Q: The target is a DUF2470 domain-containing protein, possibly just one domain of it: MLRRPGRAGSAQPPARGRTRRDQYSGGMPHTFDDETLTGVLGHMNRDHSDDNLLIARAFSPIADVISATMTTFDGAAGQWHVITADGVEDVIQVPWPGGEIAERREVRREIVALYDAACARLGVDARPHD

The starting antibody Fv, numbered sequentially along each chain, is: VH: QVQLQESGPGLVKPSETLSLTCTVSGFSISSYSLHWVRQAPGKGLEWLGVIKFRGKTHYNTPFTSRLTISVDTSKNQFSLKLSSVTAADTAVYYCARQDFIALDHWGQGTLVTVSS VL: EIVLTQSPDFQSVTPKEKVTITCRASQSVFGFLHWYQQKPDQSPKLLIKHASTLESGIPSRFSGSGSGTDFTLTINSLEAEDAATYYCQQSLRQLLTFGQGTKLEIK

Predicted structure:
Amino acid sequence: MLRRPGRAGSAQPPARGRTRRDQYSGGMPHTFDDETLTGVLGHMNRDHSDDNLLIARAFSPIADVISATMTTFDGAAGQWHVITADGVEDVIQVPWPGGEIAERREVRREIVALYDAACARLGVDARPHD
Amino acid sequence: QVQLQESGPGLVKPSETLSLTCTVSGFSISSYSLHWVRQAPGKGLEWLGVIKFRGKTHYNTPFTSRLTISVDTSKNQFSLKLSSVTAADTAVYYCARQDFIALDHWGQGTLVTVSS
Amino acid sequence: EIVLTQSPDFQSVTPKEKVTITCRASQSVFGFLHWYQQKPDQSPKLLIKHASTLESGIPSRFSGSGSGTDFTLTINSLEAEDAATYYCQQSLRQLLTFGQGTKLEIK
């Protein structure tokens, strides 16, 4: 019997919520290099997993999100894999609150802004930032 | 081609229920959040509510007791019911599609008059 | 509820002029502010999303700027077809709100 390969974060069927990148800009968003992606995603998923959940709950079209992992980002948006209390899995994209970006320092600025926007949307007091 | 079109009676008597249907084409309504917005004659835009693509609804505060938004995925339609209408509910009613956080496509609008 | 206050309510302008419309939010909406154009007897049409991103098919003479509480829609060289009412709208809160509208007429 053939062993089925595991899912490895592939871009299989479009995520529910069907957020298209071309809806945020008139062109191709900036693509960051692997060092920037690895650094930012590692930081968010290791040190700010509660912020991921807050952002996902604020912006997800799905109710009852209990887990969120940041999977990638580009110049237009961040992307999170989410899991609901009922075990439904989905991928959501959330545009940067300040619009399109192209530099690593802008990524950190926009993540902070996105966290603050998520707090405001949910009615939760935001933590101070460094 | 994305299209939305409102339909329903143009005249409704006071105290009755206003019932409208929005028929969409060019996209699956199960993939988008869908809104109702109205505009009284000579006035600005007033948001009524949304049905999110997973079925969760949110209604504007003045309408929470009177408004129901529902979807029929098999017909690619969603609907509005507004109970206990008065002359103040006379307006052009628009359905609109949300692509992420902006209302990117709107129906033509349909005038509903509440009169005896 | 987030109240959006537009200025001016009405403006009569000459073609080719630069026009600026403002929208002030009662609390920060970050960049979740959008602009719509509504011509007489027509549905609203999305112009600008996320404060400054031009919607596909909208002429480049339209631009948006701002963040937080203060936003601006600019029409850089007005054309006669731009006679319309313009609305800002916030989507930070689930309770969406619109500004009261700014009507532009062309001389």

A: All structures and effects on binding described here come from computation, with no experiment behind them.

Q: What happens with aspartate in place of VH Arg54 and threonine in place of VL Lys49?

A: Predicted binding is greatly reduced from the starting design, which remains the baseline. There, VH Arg54 in CDR-H2 lies against target Ile62 and forms a salt bridge with target Asp90, while framework residue VL Lys49 hydrogen-bonds to the backbone of target Gln23. Charge reversal and a shorter side chain could undo these contacts, but the variant has no reliable pose, and the two effects cannot be separated.

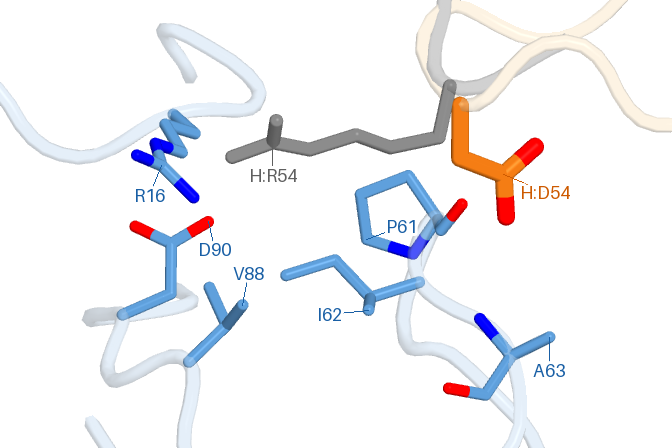
Aspartate (orange) in place of VH Arg54 (gray), overlaid on the baseline pose, with target residues including Ile62 and Asp90 in blue. Each close-up shows one of several predicted models, with close polar atoms joined by dashes; the text counts only contacts that most of the models share.

Q: And asparagine in place of VH Arg54, on its own?

A: The modelled interaction gets weaker. No dependable pose emerges, but asparagine is short and neutral and cannot form the salt bridge to target Asp90. Both substitutions here are consistent with a preference for a long, positive side chain.

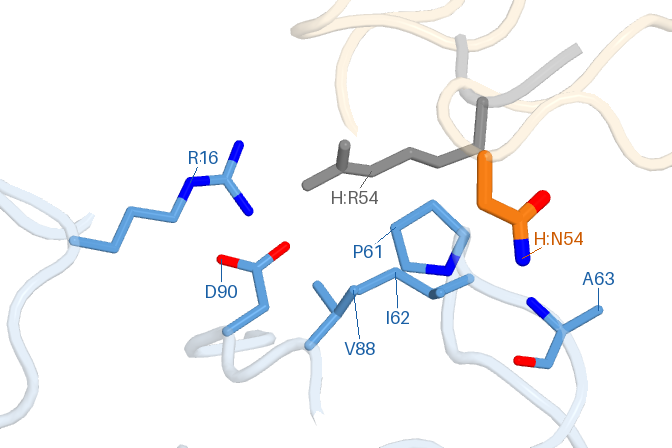
Asparagine in place of VH Arg54, with target Pro61, Ile62 and Asp90.

Q: What about isoleucine in place of VL Thr53, with methionine in place of VL Ser91?

A: The pair is predicted to destabilize the complex severely. VL Thr53 in CDR-L2 rests against target Tyr24 and Ser25 and hydrogen-bonds to that tyrosine's backbone. In CDR-L3, VL Ser91 bonds through its own backbone to target Arg121. Isoleucine lacks a hydroxyl and methionine may crowd its surroundings, but the variant's placement is uncertain and either could be responsible.

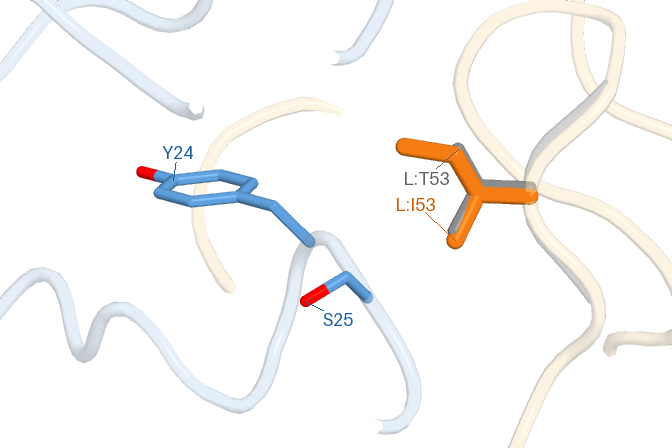
Isoleucine in place of VL Thr53, overlaid on the baseline pose beside target Tyr24 and Ser25.

Q: How does glutamate in place of VH Lys56 fare?

A: It is predicted to impair binding. This CDR-H2 lysine only grazes target Ala63, and the variant cannot be placed reliably, so the contacts do not explain the loss. A negative charge may be unwelcome in a loop that approaches target Asp90.

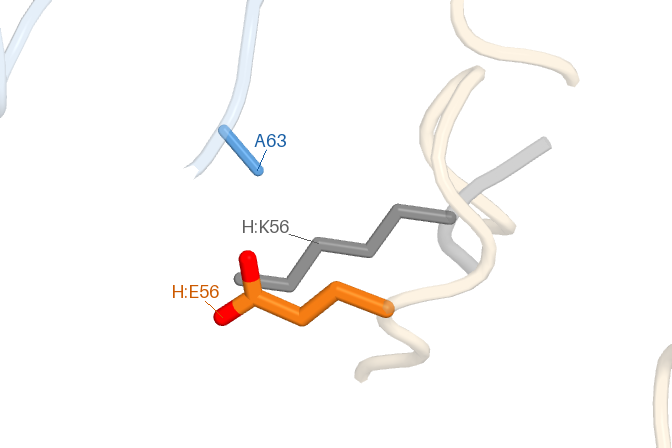
Glutamate in place of VH Lys56, with target Ala63.

Q: What does valine in place of VL Phe30 do?

A: The modelled interaction gets much weaker. In the baseline, this CDR-L1 ring lies across target Pro97 and the target's helical Asp116 and Ala117. Valine is also hydrophobic but probably too short to span loop and helix, though there is no trustworthy pose to confirm it.

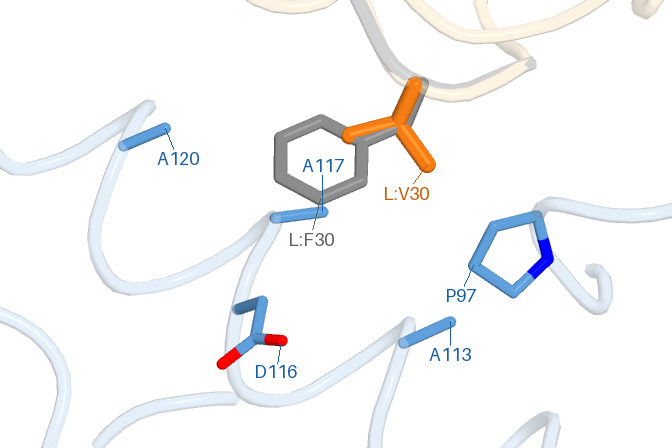
Valine in place of VL Phe30, overlaid on the baseline pose near target Pro97, Asp116 and Ala117.

Q: And aspartate in place of VL Ser91?

A: It is predicted to weaken binding sharply. An acid near target Arg121 might look attractive, but the existing hydrogen bond uses the serine's backbone, so the side chain need not face the arginine. The pose is unresolved. Both variants at this position would fit a site with little room beyond serine.

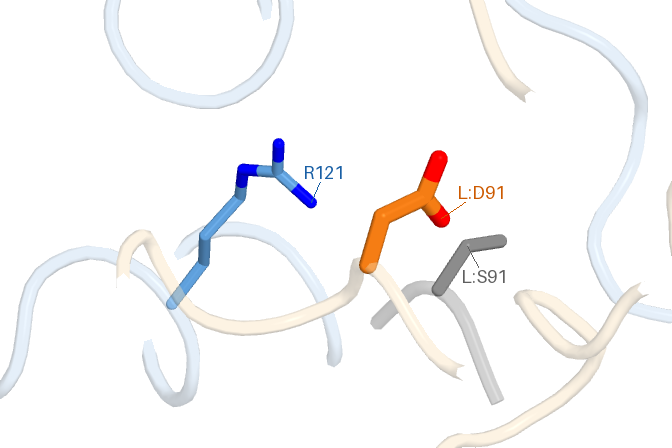
Aspartate in place of VL Ser91, with target Arg121.

Q: What comes of serine in place of VL Thr53?

A: Predicted binding is reduced. Serine keeps a hydroxyl but lacks the methyl group that may help threonine fit against target Tyr24 and Ser25. Together with the isoleucine variant, this suggests that both groups matter, although neither variant yields a reliable structure.

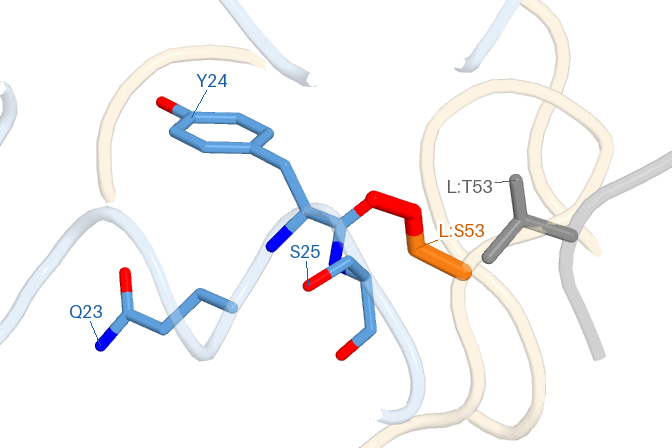
Serine in place of VL Thr53, with target Gln23, Tyr24 and Ser25.

Q: How about tryptophan in place of VL His50?

A: That is predicted to impair binding greatly. The CDR-L2 histidine sits against Pro95 on a target strand. Aromatic rings often pair well with proline, but the larger indole may not fit here. Where this variant would sit is unclear.

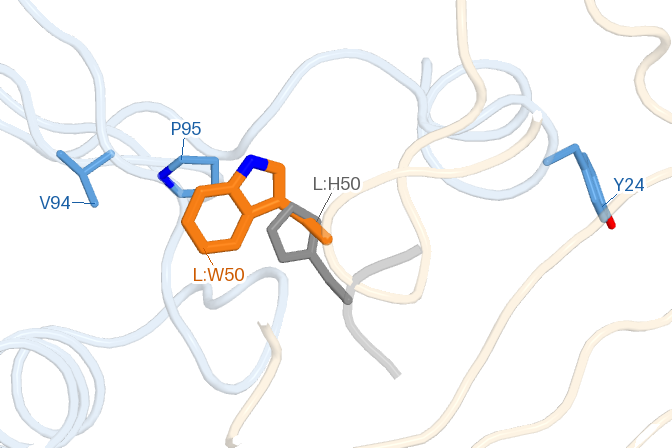
Tryptophan in place of VL His50, with target Tyr24, Val94 and Pro95.

Q: What happens with isoleucine in place of VH Phe100?

A: The modelled interaction gets much stronger, and this variant becomes the baseline. The CDR-H3 phenylalanine contacts target Tyr24, Gln93, Val94 and Pro95, whereas isoleucine settles against target Ile92 as the binder shifts. VH Lys52 gains a hydrogen bond to the backbone of target Ser60, VH Arg54 a salt bridge with target Asp86, and VL Leu92 contact with target Ala120, while VH Phe53 leaves target Pro61. The smaller, branched side chain may let the whole Fv seat better.

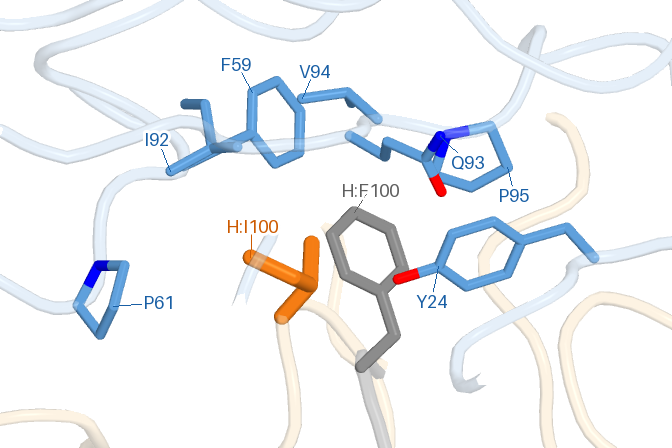
Isoleucine in place of VH Phe100, with target Tyr24 and Ile92 through Pro95.

Q: What about leucine in place of VH Ser33, plus phenylalanine in place of VH Gln98?

A: Predicted binding is improved, and both substitutions are carried forward. VH Ser33 in CDR-H1 only brushes target Pro61, while leucine makes a real nonpolar contact with its ring. VH position 98 stays at the edge of contact with target Arg121. The leucine offers the more visible explanation, but no variant isolates either substitution.

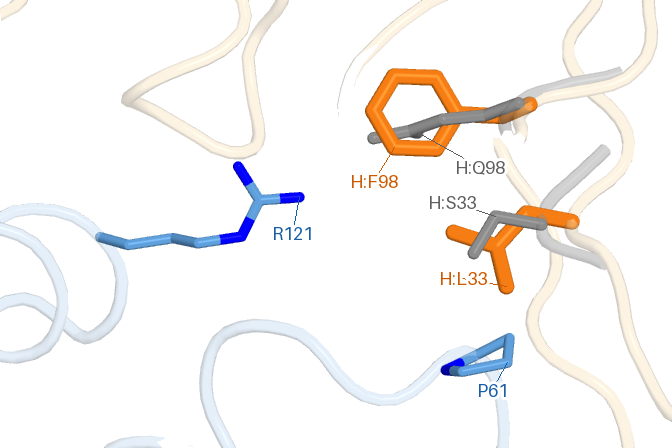
Leucine in place of VH Ser33 and phenylalanine in place of VH Gln98, with target Pro61 and Arg121.

Q: And methionine in place of VL Gly31?

A: It is predicted to stabilize the complex and joins the baseline. The backbone-to-backbone hydrogen bond with target Pro97 survives, and the new side chain lies along target Pro97, Gly98 and Gly99. VH Ile100 also gains contact with target Val94. Glycines leave a loop's backbone accessible, and flexible methionine plausibly suits such a surface.

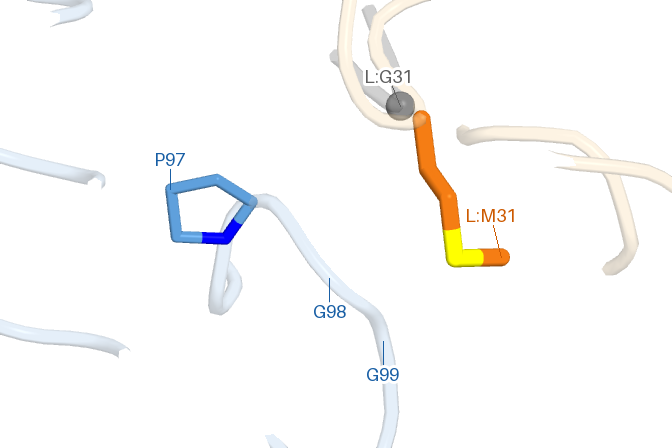
Methionine in place of VL Gly31, with target Pro97, Gly98 and Gly99.

Q: What does alanine in place of VH Ser31 do?

A: Predicted binding is essentially unchanged, so the baseline keeps serine. That serine skims target Arg16 and Pro61, and alanine skims only the proline. The hydroxyl appears to contribute little at this peripheral position.

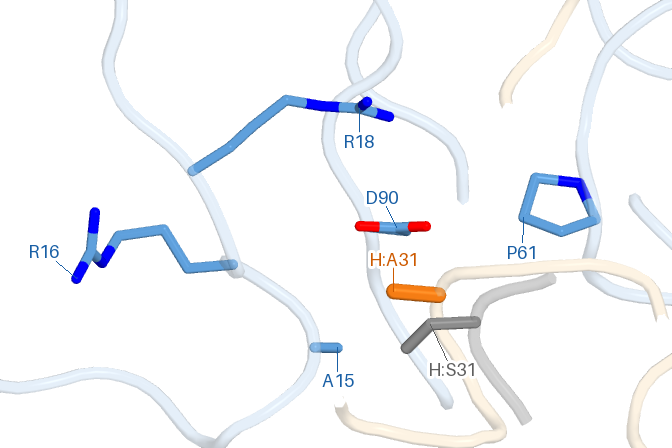
Alanine in place of VH Ser31, with target residues including Arg16 and Pro61.

Q: How does tryptophan in place of VL Arg93 fare?

A: It is predicted to weaken binding. The CDR-L3 arginine leans on Ala120 in the target's helix, while tryptophan makes only glancing contact with target Ala120 and Arg121. VH Phe53 gains backbone hydrogen bonds with target Pro61 and Ala63, but VL Lys49 loses its bond to target Gln23. A rigid ring may follow the helix surface less well than arginine's flexible chain.

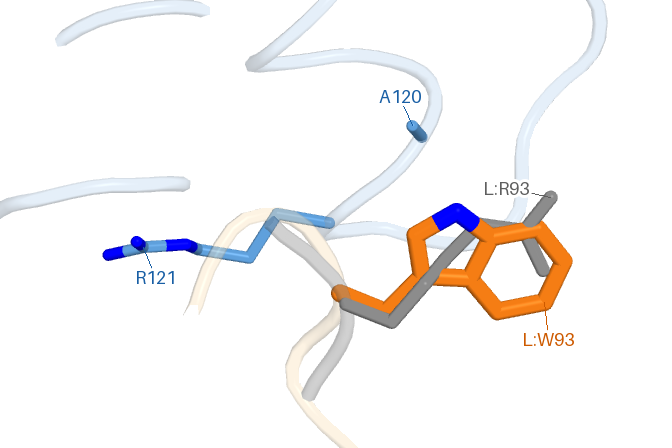
Tryptophan in place of VL Arg93, with target Ala120 and Arg121.

Q: What comes of aspartate in place of VH Arg97?

A: Predicted binding is greatly reduced. The arginine has no persistent target contact, while aspartate forms a salt bridge with target Arg16, and VL Arg93 gains a hydrogen bond to the backbone of target Ala120. However, VH Lys52 loses its bond to the backbone of target Arg57 and its contact with target Ala63, and VH Ile100 parts from target Phe59. At the base of CDR-H3, the arginine may support a loop shape worth more than the new salt bridge.

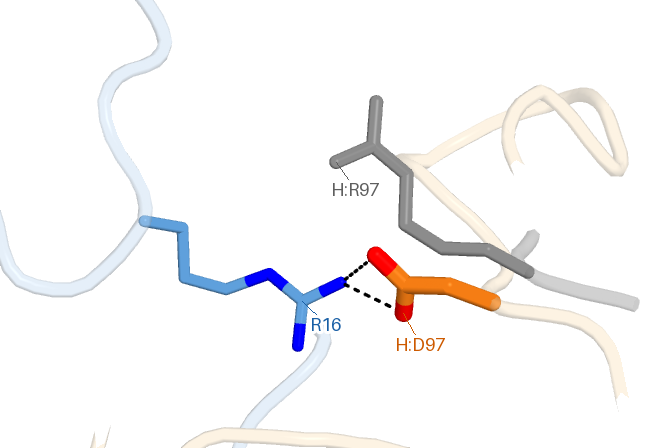
Aspartate in place of VH Arg97, with target Arg16.

Q: How about glycine in place of VL Phe30?

A: The modelled interaction gets weaker. In this baseline the ring covers target Pro97, Ala113 and Ala117, whereas glycine scarcely reaches the proline. VH Ile100 loses its backbone hydrogen bond to target Arg121 and VL Phe32 its contact with target Ala117, though VH Phe53 gains a backbone bond with target Pro61. As with valine, lost hydrophobic coverage is the likely cause. The two variants have different baselines, so they do not rank glycine against valine.

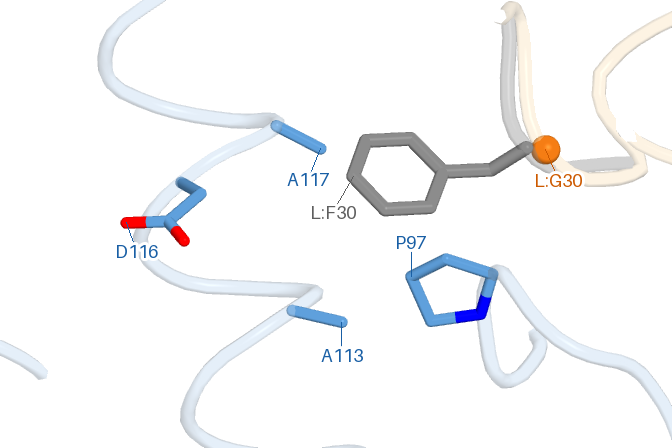
Glycine in place of VL Phe30, with target Pro97, Ala113 and Ala117.

Q: And leucine in place of VH Ile100, together with tryptophan in place of VL Phe32?

A: The combination is predicted to destabilize the complex greatly. VH Ile100 contacts target Phe59, Ile92 and Val94 and bonds through its backbone to target Arg121. Leucine trades all this for target Pro61 as the pose moves. Tryptophan keeps the phenylalanine's contacts with target Phe59, Pro97 and Ala117 and adds target Val94 and Leu114.

Elsewhere, VH Phe53 gains contact with target Pro61 and backbone bonds with it and target Ala63. But VH Lys52 leaves that alanine, VL Lys49 loses its bond to target Gln23, and VL Thr53 leaves target Tyr24. The rearrangement seems to cost more than it adds, though neither substitution can be blamed alone.

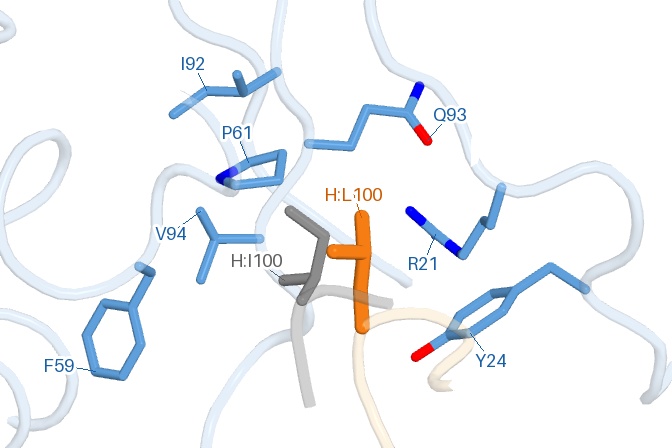
Leucine in place of VH Ile100, with target Phe59, Pro61, Ile92 and Val94.

Q: Which design ranks highest overall?

A: The one with leucine in place of VH Ser33, phenylalanine in place of VH Gln98, isoleucine in place of VH Phe100 and methionine in place of VL Gly31. Its predicted binding is greatly improved over the start, and its interface is modelled with confidence.

Its sequence is: VH: QVQLQESGPGLVKPSETLSLTCTVSGFSISSYLLHWVRQAPGKGLEWLGVIKFRGKTHYNTPFTSRLTISVDTSKNQFSLKLSSVTAADTAVYYCARFDIIALDHWGQGTLVTVSS VL: EIVLTQSPDFQSVTPKEKVTITCRASQSVFMFLHWYQQKPDQSPKLLIKHASTLESGIPSRFSGSGSGTDFTLTINSLEAEDAATYYCQQSLRQLLTFGQGTKLEIK

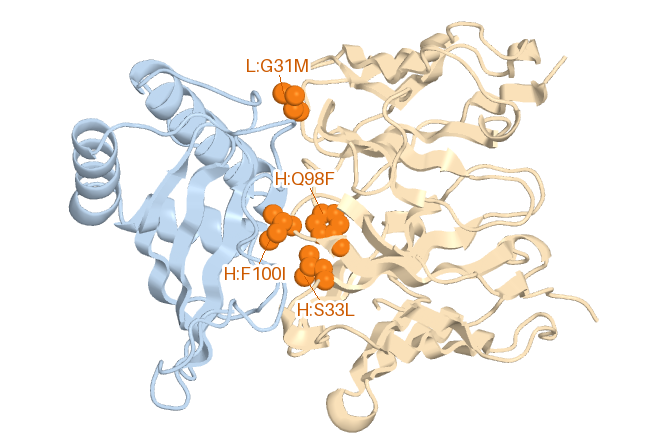
The whole final complex, with the target pale blue, the binder pale orange and side chains that differ from the start as orange spheres.

Q: What does this target want from a binder?

A: The predictions favor hydrophobic side chains of well-matched size. These are isoleucine at VH 100 against target Phe59, Ile92 and Val94, phenylalanines at VL 30 and 32 between target Pro97 and the helix, and methionine at VL 31 along the target's glycine loop. Leucine at VH 33, on target Pro61, and phenylalanine at VH 98 are favored as a pair.

Around these, they favor keeping the polar partners: VH Arg54 with target Asp86, the backbone of VL Ser91 with target Arg121, and VH Lys52, VL Lys49 and VL His50 with the target's backbone. VL Thr53 and VL Arg93 also outrank the alternatives tried.

They disfavor shrinking VL 30, enlarging VL 50 or VL 91, and placing acids at VH 54, 56 or 97, even where a new salt bridge forms.